The target is a four helix bundle protein from unclassified Bacteroidota.

Target sequence: MSELRPRTKRFAVAIFRFCDALPEGPSVRVIRRQLMRSASSIGANYRAACHARSRAEFLSKMSVAEEEADETEYWLELLDELDHAPEVPLSKLRDEAHQITSMIIASIKTARKEQ

Starting binder: MSREDEIYEALLRVIEGDPEAKKLLETAESEEQFKSLASVFILLDIPDVSDEDAKAVAERAYREREARRQ

Predicted structure:
């Protein structure tokens, strides 16, 4: 819905701020780049879904947003496994990513049921 | 009460409720690191905050920490 549009944008900004606070290092640099790309793509694809001209186009864009949300959760998990990030903000970002993923999945299910 | 004041007060409640978040912000080594971390907490824990407001409140929180250190 429209609430998810500003929420995914705020999430992307929060990810960027979090990445700005991460330590330097080659593994962190790789993950930071991937995380920034995937997190910002969630909102970009959700925005495209909001402008969809058909249910099929909407579902296609939402499926991409779901994939990007899942990838974002993966990169956050990897940061946790490698102990590269402060735990409190990481935990908050993982929880928000999970909530955004759940909302996207719910939206897809709703769109599939409508005639 | 201004919107900035409301967000700042909300940030203080988030920090007070989370000793590890409080410690993280108190021990941040640079102004940039402090403001980046504070912005994460603001954007995630406080509803309906724009990036502009998050930056302003993070800046204020940094100044308040520096004032306490004197």
């Amino acid at each position: 819905m429209s609430e998810l549009r500003p929420r995914t944008k705020r999430f992307a900004v929060a990810i960027f701020r979090f990445c700005d606070a991460l330590p330097e290092g080659p593994s962190v640099r790789v993950i930071r780049r991937q995380l920034m790309r995937s997190a910002s793509s969630i909102g970009a694809n959700y925005r495209a879904a909001c402008h969809a001209r058909s249910r099929a186009e909407f579902l296609s864009k939402m499926s991409v947003a779901e994939e990007e949300a899942d990838e974002t959760e993966y990169w956050l998990e990897l940061l946790d496994e490698l102990d590269h990030a402060p735990e409190v903000p990481l935990s908050k970002l993982r929880d928000e990513a999970h909530q955004i993923t759940s909302m996207i999945i719910a939206s897809i299910k709703t769109a599939r049921k409508e005639q | 009460m201004s919107r900035e004041d409301e967000i700042y007060e909300a940030l203080l409640r988030v920090i007070e409720g989370d000793p590890e978040a409080k410690k993280l912000l108190e021990t941040a080594e640079s102004e940039e690191q402090f403001k980046s971390l504070a912005s994460v907490f603001i954007l995630l824990d406080i509803p309906d905050v724009s990036d502009e407001d998050a930056k302003a409140v993070a800046e204020r929180a940094y100044r308040e920490r520096e004032a306490r250190r004197q």

All the structures and binding outcomes here are computed predictions, and none has been measured.

The first design makes Asp45→Pro in the binder, and the predicted effect is strongly negative. Asp45 sits in the binder's third helix, where it lies against target Lys92 and forms a salt bridge with it. With proline, the binder cannot be placed reliably on the target. Proline removes the charge and has no backbone NH for helical hydrogen bonding, so it may cost both the ion pair and the local shape of the helix. The starting binder remains the template.

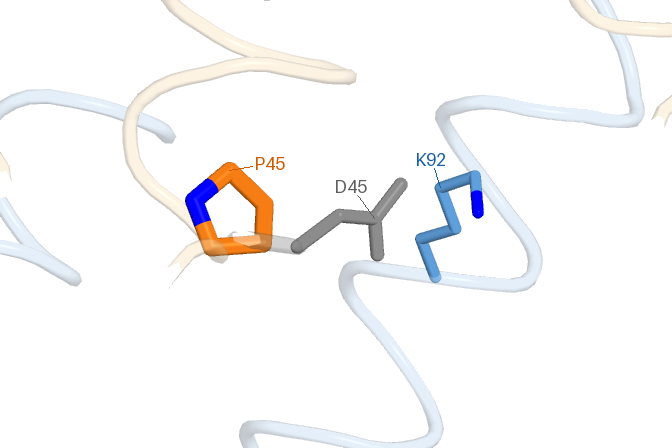
Asp45→Pro near target Lys92, with the variant laid onto the earlier pose, the old side chain in gray, the new one in orange and target residues in blue. In every panel, a dashed line is a polar contact in that particular model; the text goes by what most predictions agree on, which may be fewer bonds.

Leu37→Lys, in the same helix, is far inferior by the score. The leucine rests on target Ala21, and the lysine version yields no trustworthy complex. An alanine methyl group offers nothing to an ammonium group, so a likely cause is the cost of bringing a charge onto a nonpolar patch. Leucine stays for now.

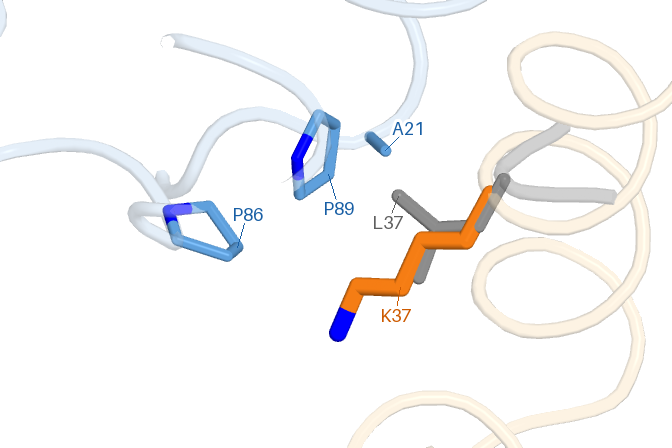
Leu37→Lys with target Ala21, Pro86 and Pro89.

Leu37→Phe is predicted to be advantageous. Phenylalanine keeps the contact with target Ala21 and also reaches Pro86 and Pro89. Aromatic rings stack well against proline rings, and the broader side chain appears to cover nonpolar surface that leucine leaves unused. This design becomes the template.

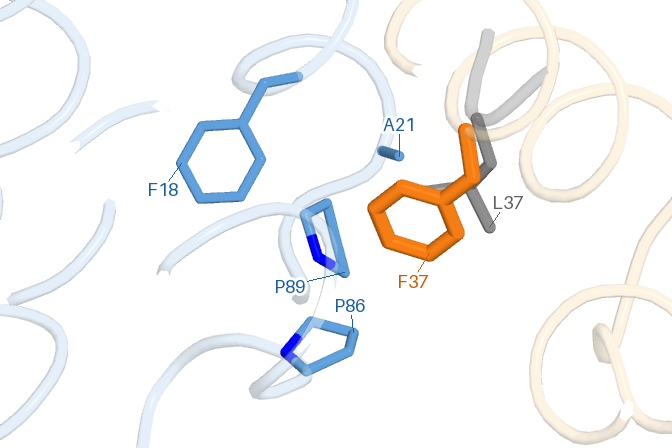
Leu37→Phe with target Phe18, Ala21, Pro86 and Pro89.

Next comes Ala21→Tyr + Asp51→His, which is predicted to be severely damaging. In the template, the binder's own Ala21, in its second helix, only grazes target Val88, while Asp51 in the fourth helix touches target Val13 and pairs with Arg17. The double mutant has no dependable pose to inspect. Tyrosine may be too large for the space alanine occupies, and histidine gives up the negative charge, but the two effects cannot be separated. Neither mutation is kept.

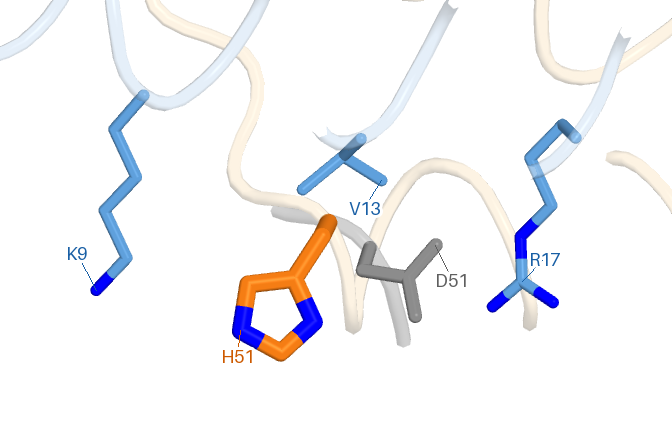
Asp51→His with target Lys9, Val13 and Arg17.

Ser36→Ala + Phe37→Val comes out far inferior by the score. Binder Ser36 only brushes target Arg17, Asp20 and Ala21, and alanine stays just as marginal while dropping Asp20. Valine keeps Pro89 but no longer reaches target Ala21 or Pro86. Nearby, binder Val40 trades Arg17 for Leu93, and binder Phe41 loses Pro89. The shrunken side chain at 37 is the more obvious suspect, although the paired mutation leaves that unproven. The template is unchanged.

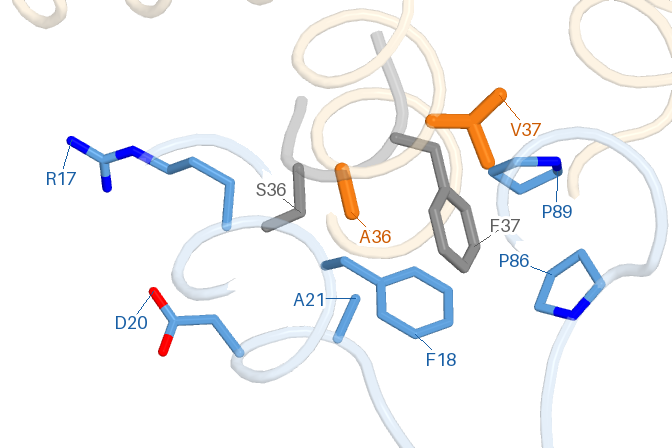
Ser36→Ala + Phe37→Val with target Arg17, Phe18, Asp20, Ala21, Pro86 and Pro89.

With Gln33→Tyr + Val40→Asp, the predicted effect is heavily negative. Both positions lie in the third helix, with Gln33 just skimming target Ala21 and Val40 nestled against Arg17 and Phe18. No convincing binding mode emerges for the mutant. An aspartate might look like a partner for Arg17, but it would also have to shed water beside the Phe18 ring. That is a plausible penalty, though the tyrosine could contribute too, and both are dropped.

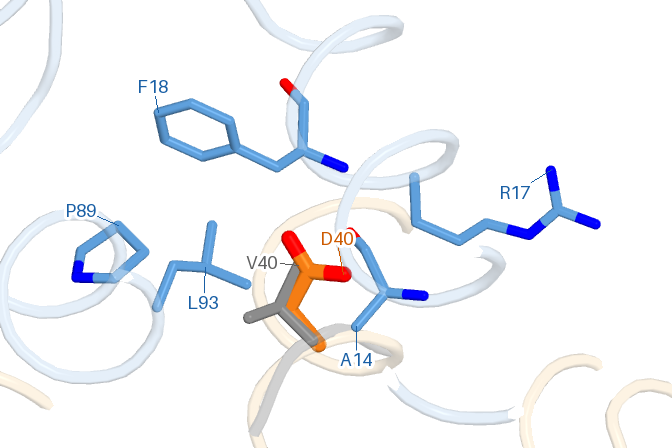
Val40→Asp, with the variant laid onto the earlier pose, beside target Ala14, Arg17, Phe18, Pro89 and Leu93.

Phe41→Asp is predicted to be very damaging. The binder's phenylalanine lies across target Val88, Pro89 and Lys92. Aspartate makes a salt bridge with Lys92 and gives up the rest. A surface ion pair competes with water and often yields little net energy, so it probably cannot repay the loss of a well-seated aromatic ring. Phe41 stays.

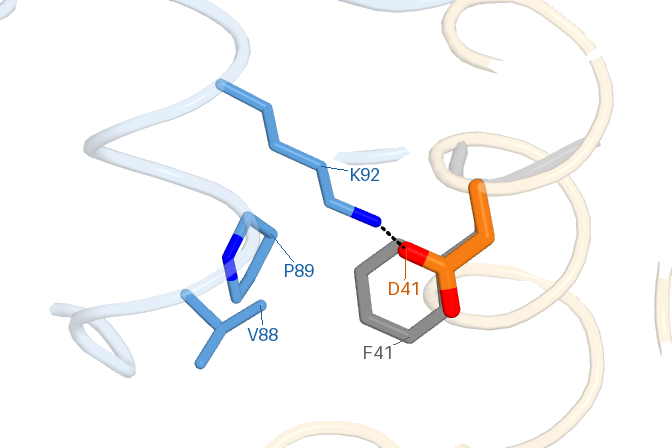
Phe41→Asp with target Val88, Pro89 and Lys92.

The score puts Ser39→Trp far below the template. Serine at this third-helix position sits against target Arg17. Tryptophan touches the same residue and finds no new partner, while binder Asp51 loses its salt bridge to Arg17. The bulky indole may crowd the arginine and disturb the fit around it, though the contacts alone do not account for so large a drop. Serine is retained.

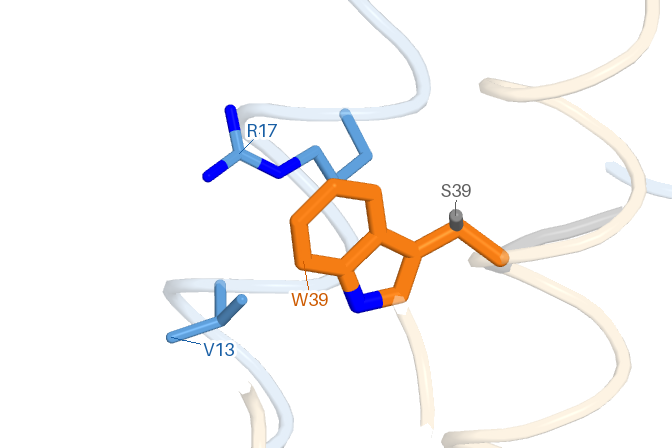
Ser39→Trp with target Val13 and Arg17.

For Asp51→Ser, the predicted effect is positive. The salt bridge with target Arg17 disappears and the contact with Val13 fades to a light touch, while binder Val40 picks up target Leu93. These changes do not clearly explain the gain. Perhaps a carboxylate beside nonpolar Val13 costs more than its ion pair returns, or the smaller residue lets the third helix settle differently. Either way, this salt bridge is dispensable, which suggests that its loss was not the whole problem with Trp39. Ser51 joins the template.

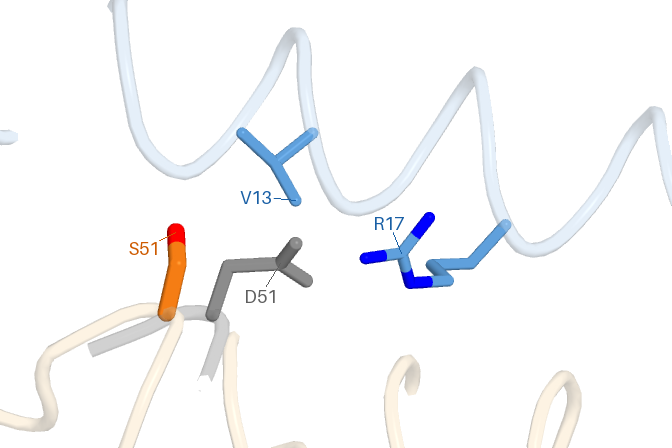
Asp51→Ser with target Val13 and Arg17.

Leu24→Ala is inferior by the score. From the second helix, the leucine reaches target Pro86 and Pro89, the same prolines that binder Phe37 covers. Alanine is too short to hold any lasting contact. A salt bridge appears between binder Asp18 and target Lys92, but it does not seem to make up for the missing nonpolar cover. Leu24 is kept.

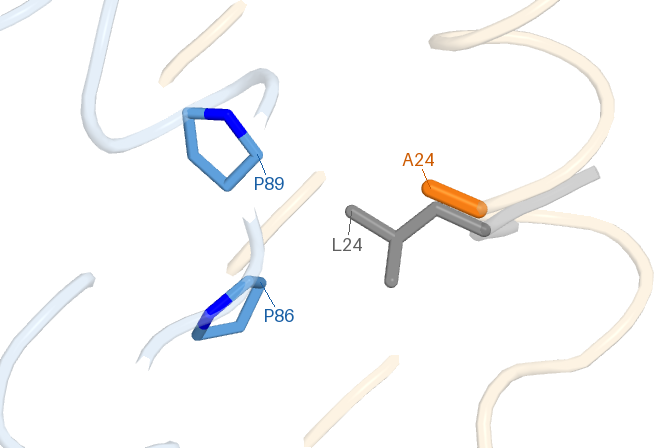
Leu24→Ala with target Pro86 and Pro89.

Ser36→Asn is superior by the score. In the current template the serine lies against target Arg17, and asparagine extends that contact to target Ala21. Binder Gln33 also closes in on that alanine, while Val40 lets go of Leu93. A slightly longer, neutral polar side chain seems to fill this edge of the interface better, where charged and nonpolar target residues sit side by side. Asn36 is carried forward.

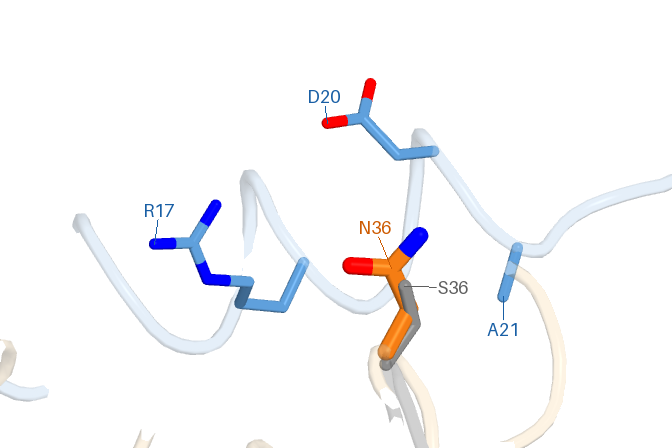
Ser36→Asn with target Arg17, Asp20 and Ala21.

Asn36→Asp has a negative predicted effect. Aspartate still touches target Arg17, but it loses Ala21 and brings its negative charge close to target Asp20. Asparagine and aspartate are nearly the same size, so the comparison points to charge: repulsion from Asp20 probably outweighs any attraction to Arg17. The template keeps the amide.

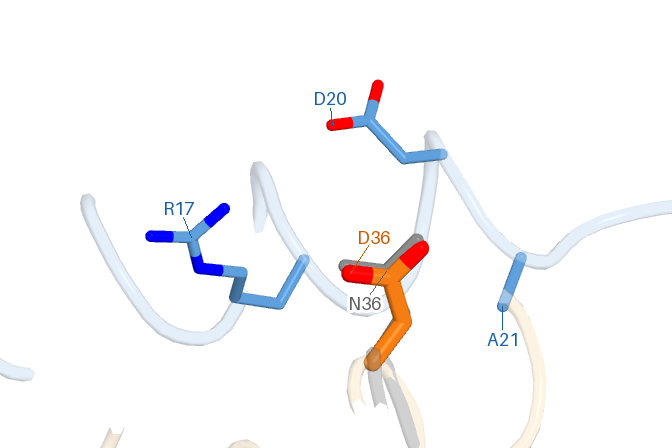
Asn36→Asp with target Arg17, Asp20 and Ala21.

Val40→Phe is predicted to be highly damaging. Valine here contacts target Arg17, Phe18 and Pro89. The ring leaves Arg17, keeps Phe18 and Pro89, and spreads onto Ala14, Lys92 and Leu93. Its neighbors in the binder pay for this, as Phe37 loses Pro89 and Phe41 loses Val88. The likely reading is that an oversized residue in the middle of the interface displaces the side chains around it, so touching more of the target need not mean a better fit. Val40 remains.

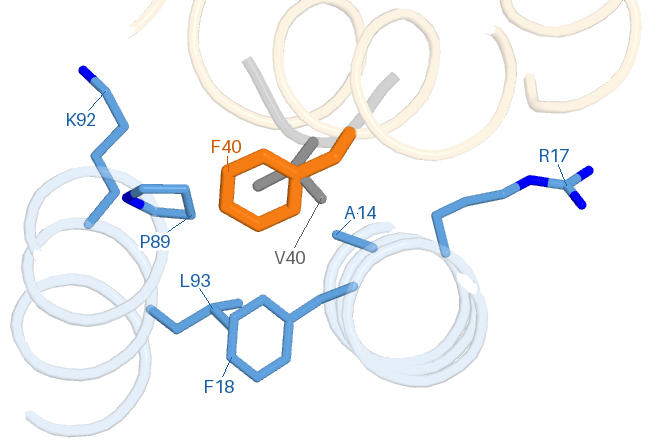
Val40→Phe with target Ala14, Arg17, Phe18, Pro89, Lys92 and Leu93.

The pair Gln33→Thr + Asp45→Asn scores as inferior to the template. By now binder Gln33 rests on target Ala21 and hydrogen bonds to its backbone, whereas the shorter threonine hardly reaches it. At 45, neutral asparagine cannot form the salt bridge and keeps only a faint contact with target Lys92. Each mutation removes a polar interaction, so either or both could be responsible. Neither is adopted.

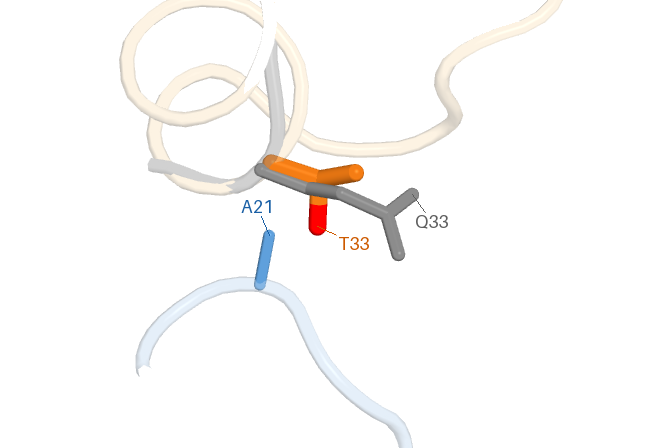
Gln33→Thr with target Ala21.

Ala21→Gly + Ser51→His is predicted to be damaging. At binder position 21, glycine grazes target Val88 much as alanine does. Histidine leans on target Val13 and hydrogen bonds to Arg17, which looks like a gain, while binder Gln33 loses its packing against target Ala21. Glycine tends to destabilize helices, and position 51 may simply prefer a small residue, but this design cannot distinguish those explanations. The template stands.

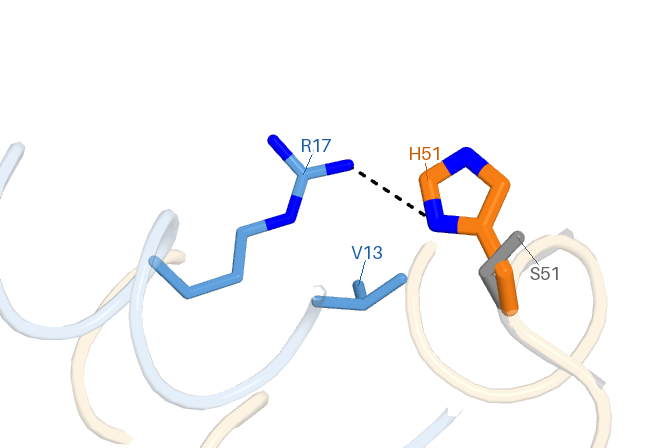
Ser51→His with target Val13 and Arg17.

Glu20→Arg + Ala21→Val, both in the binder's second helix, is predicted to be advantageous. Glu20 lies against target Val88. Arginine preserves that contact and adds a salt bridge to target Glu87, turning a like charge near that glutamate into a complementary one. Valine at 21 still only skims Val88. The charge reversal is the more visible explanation, but neither mutation is tested alone, and they enter the template together.

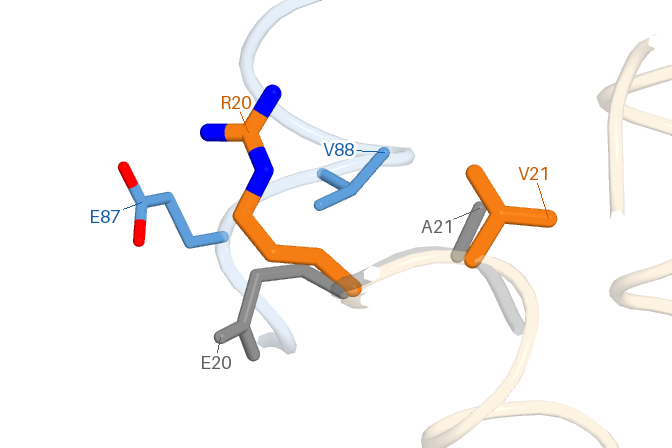
Glu20→Arg + Ala21→Val with target Glu87 and Val88.

Val21→Ile is predicted to be tolerated, with essentially no change in the score. The extra carbon turns a glancing contact with target Val88 into proper packing. That brings no evident benefit, perhaps because binder Arg20 and Phe41 already cover this valine. The template keeps Val21.

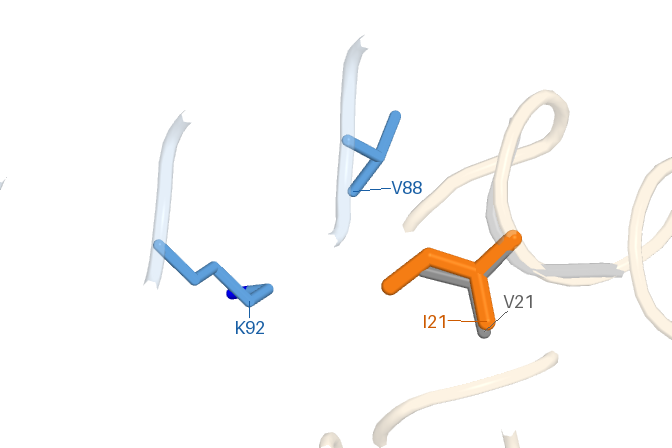
Val21→Ile with target Val88 and Lys92.

With Phe37→Met, the design is inferior by the score. Methionine reaches the same target residues as the ring: Ala21, Pro86 and Pro89. Elsewhere, though, binder Arg20 loses its salt bridge to Glu87, and Gln33 no longer packs against target Ala21. A flexible chain may touch the right residues without seating the binder as firmly as a flat, rigid ring does. Phenylalanine is retained.

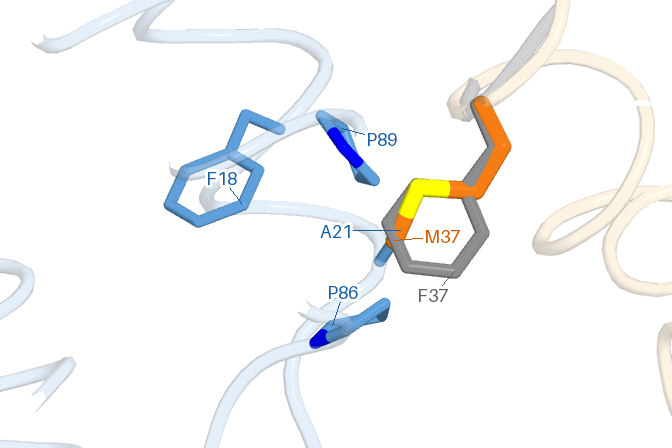
Phe37→Met with target Phe18, Ala21, Pro86 and Pro89.

The predicted effect of Phe37→Ile is negative. Isoleucine loses both target prolines and makes only slight contact with target Ala21, and binder Gln33 and Asn36 lose their packing on that alanine too. Binder Val40 regains Leu93, which is not enough. Together with the leucine, valine and methionine versions, this suggests that being hydrophobic is insufficient at 37, and that reach and shape matter as well. Phe37 stays.

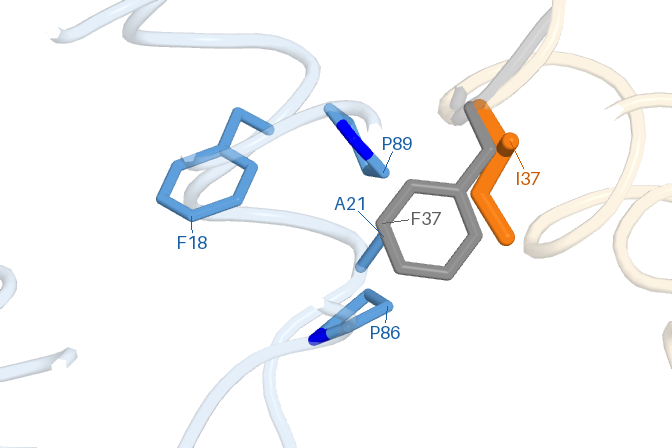
Phe37→Ile with target Phe18, Ala21, Pro86 and Pro89.

The best design overall carries Glu20→Arg + Ala21→Val + Ser36→Asn + Leu37→Phe + Asp51→Ser. It is far superior to the starting binder by the score, and its interface is predicted with confidence.

Final binder: MSREDEIYEALLRVIEGDPRVKKLLETAESEEQFKNFASVFILLDIPDVSSEDAKAVAERAYREREARRQ

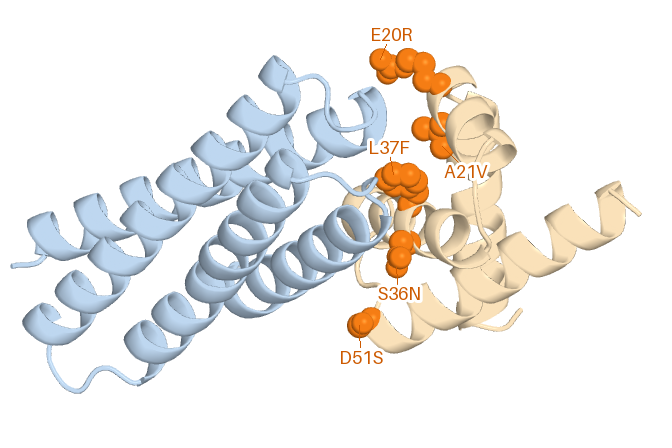
The whole final complex, with the target in pale blue, the binder in pale orange and the side chains that differ from the start as orange spheres.

For this target, the predictions favor a well-fitted nonpolar center supplied mostly by the binder's third helix. That means an aromatic ring at 37 spanning target Ala21, Pro86 and Pro89, a phenylalanine at 41 over Val88, Pro89 and Lys92, and a compact valine at 40 against Arg17 and Phe18. Leu24 adds cover over the prolines from the second helix. Binder Leu43 and Leu44 extend the interface across target Val13, Ala14, Lys92, Leu93 and Glu96, although neither is varied here.

Around that center, the predictions favor polar residues matched to their surroundings: a neutral amide at 36 beside target Asp20, and small serines at 39 and 51 near Arg17 and Val13. Arg20 facing target Glu87, Gln33 reaching the backbone of target Ala21 and Asp45 pairing with Lys92 also belong to the favored pattern, with less certainty about their individual worth. Binder position 21 accepts valine or isoleucine.

They argue against charges in the nonpolar center, an acid at 36, proline at 45, large aromatics at 39 or 40, and shortening the side chains that cover the target's prolines. A new salt bridge or a wider spread of contacts is not expected to help when it comes at the expense of that central packing.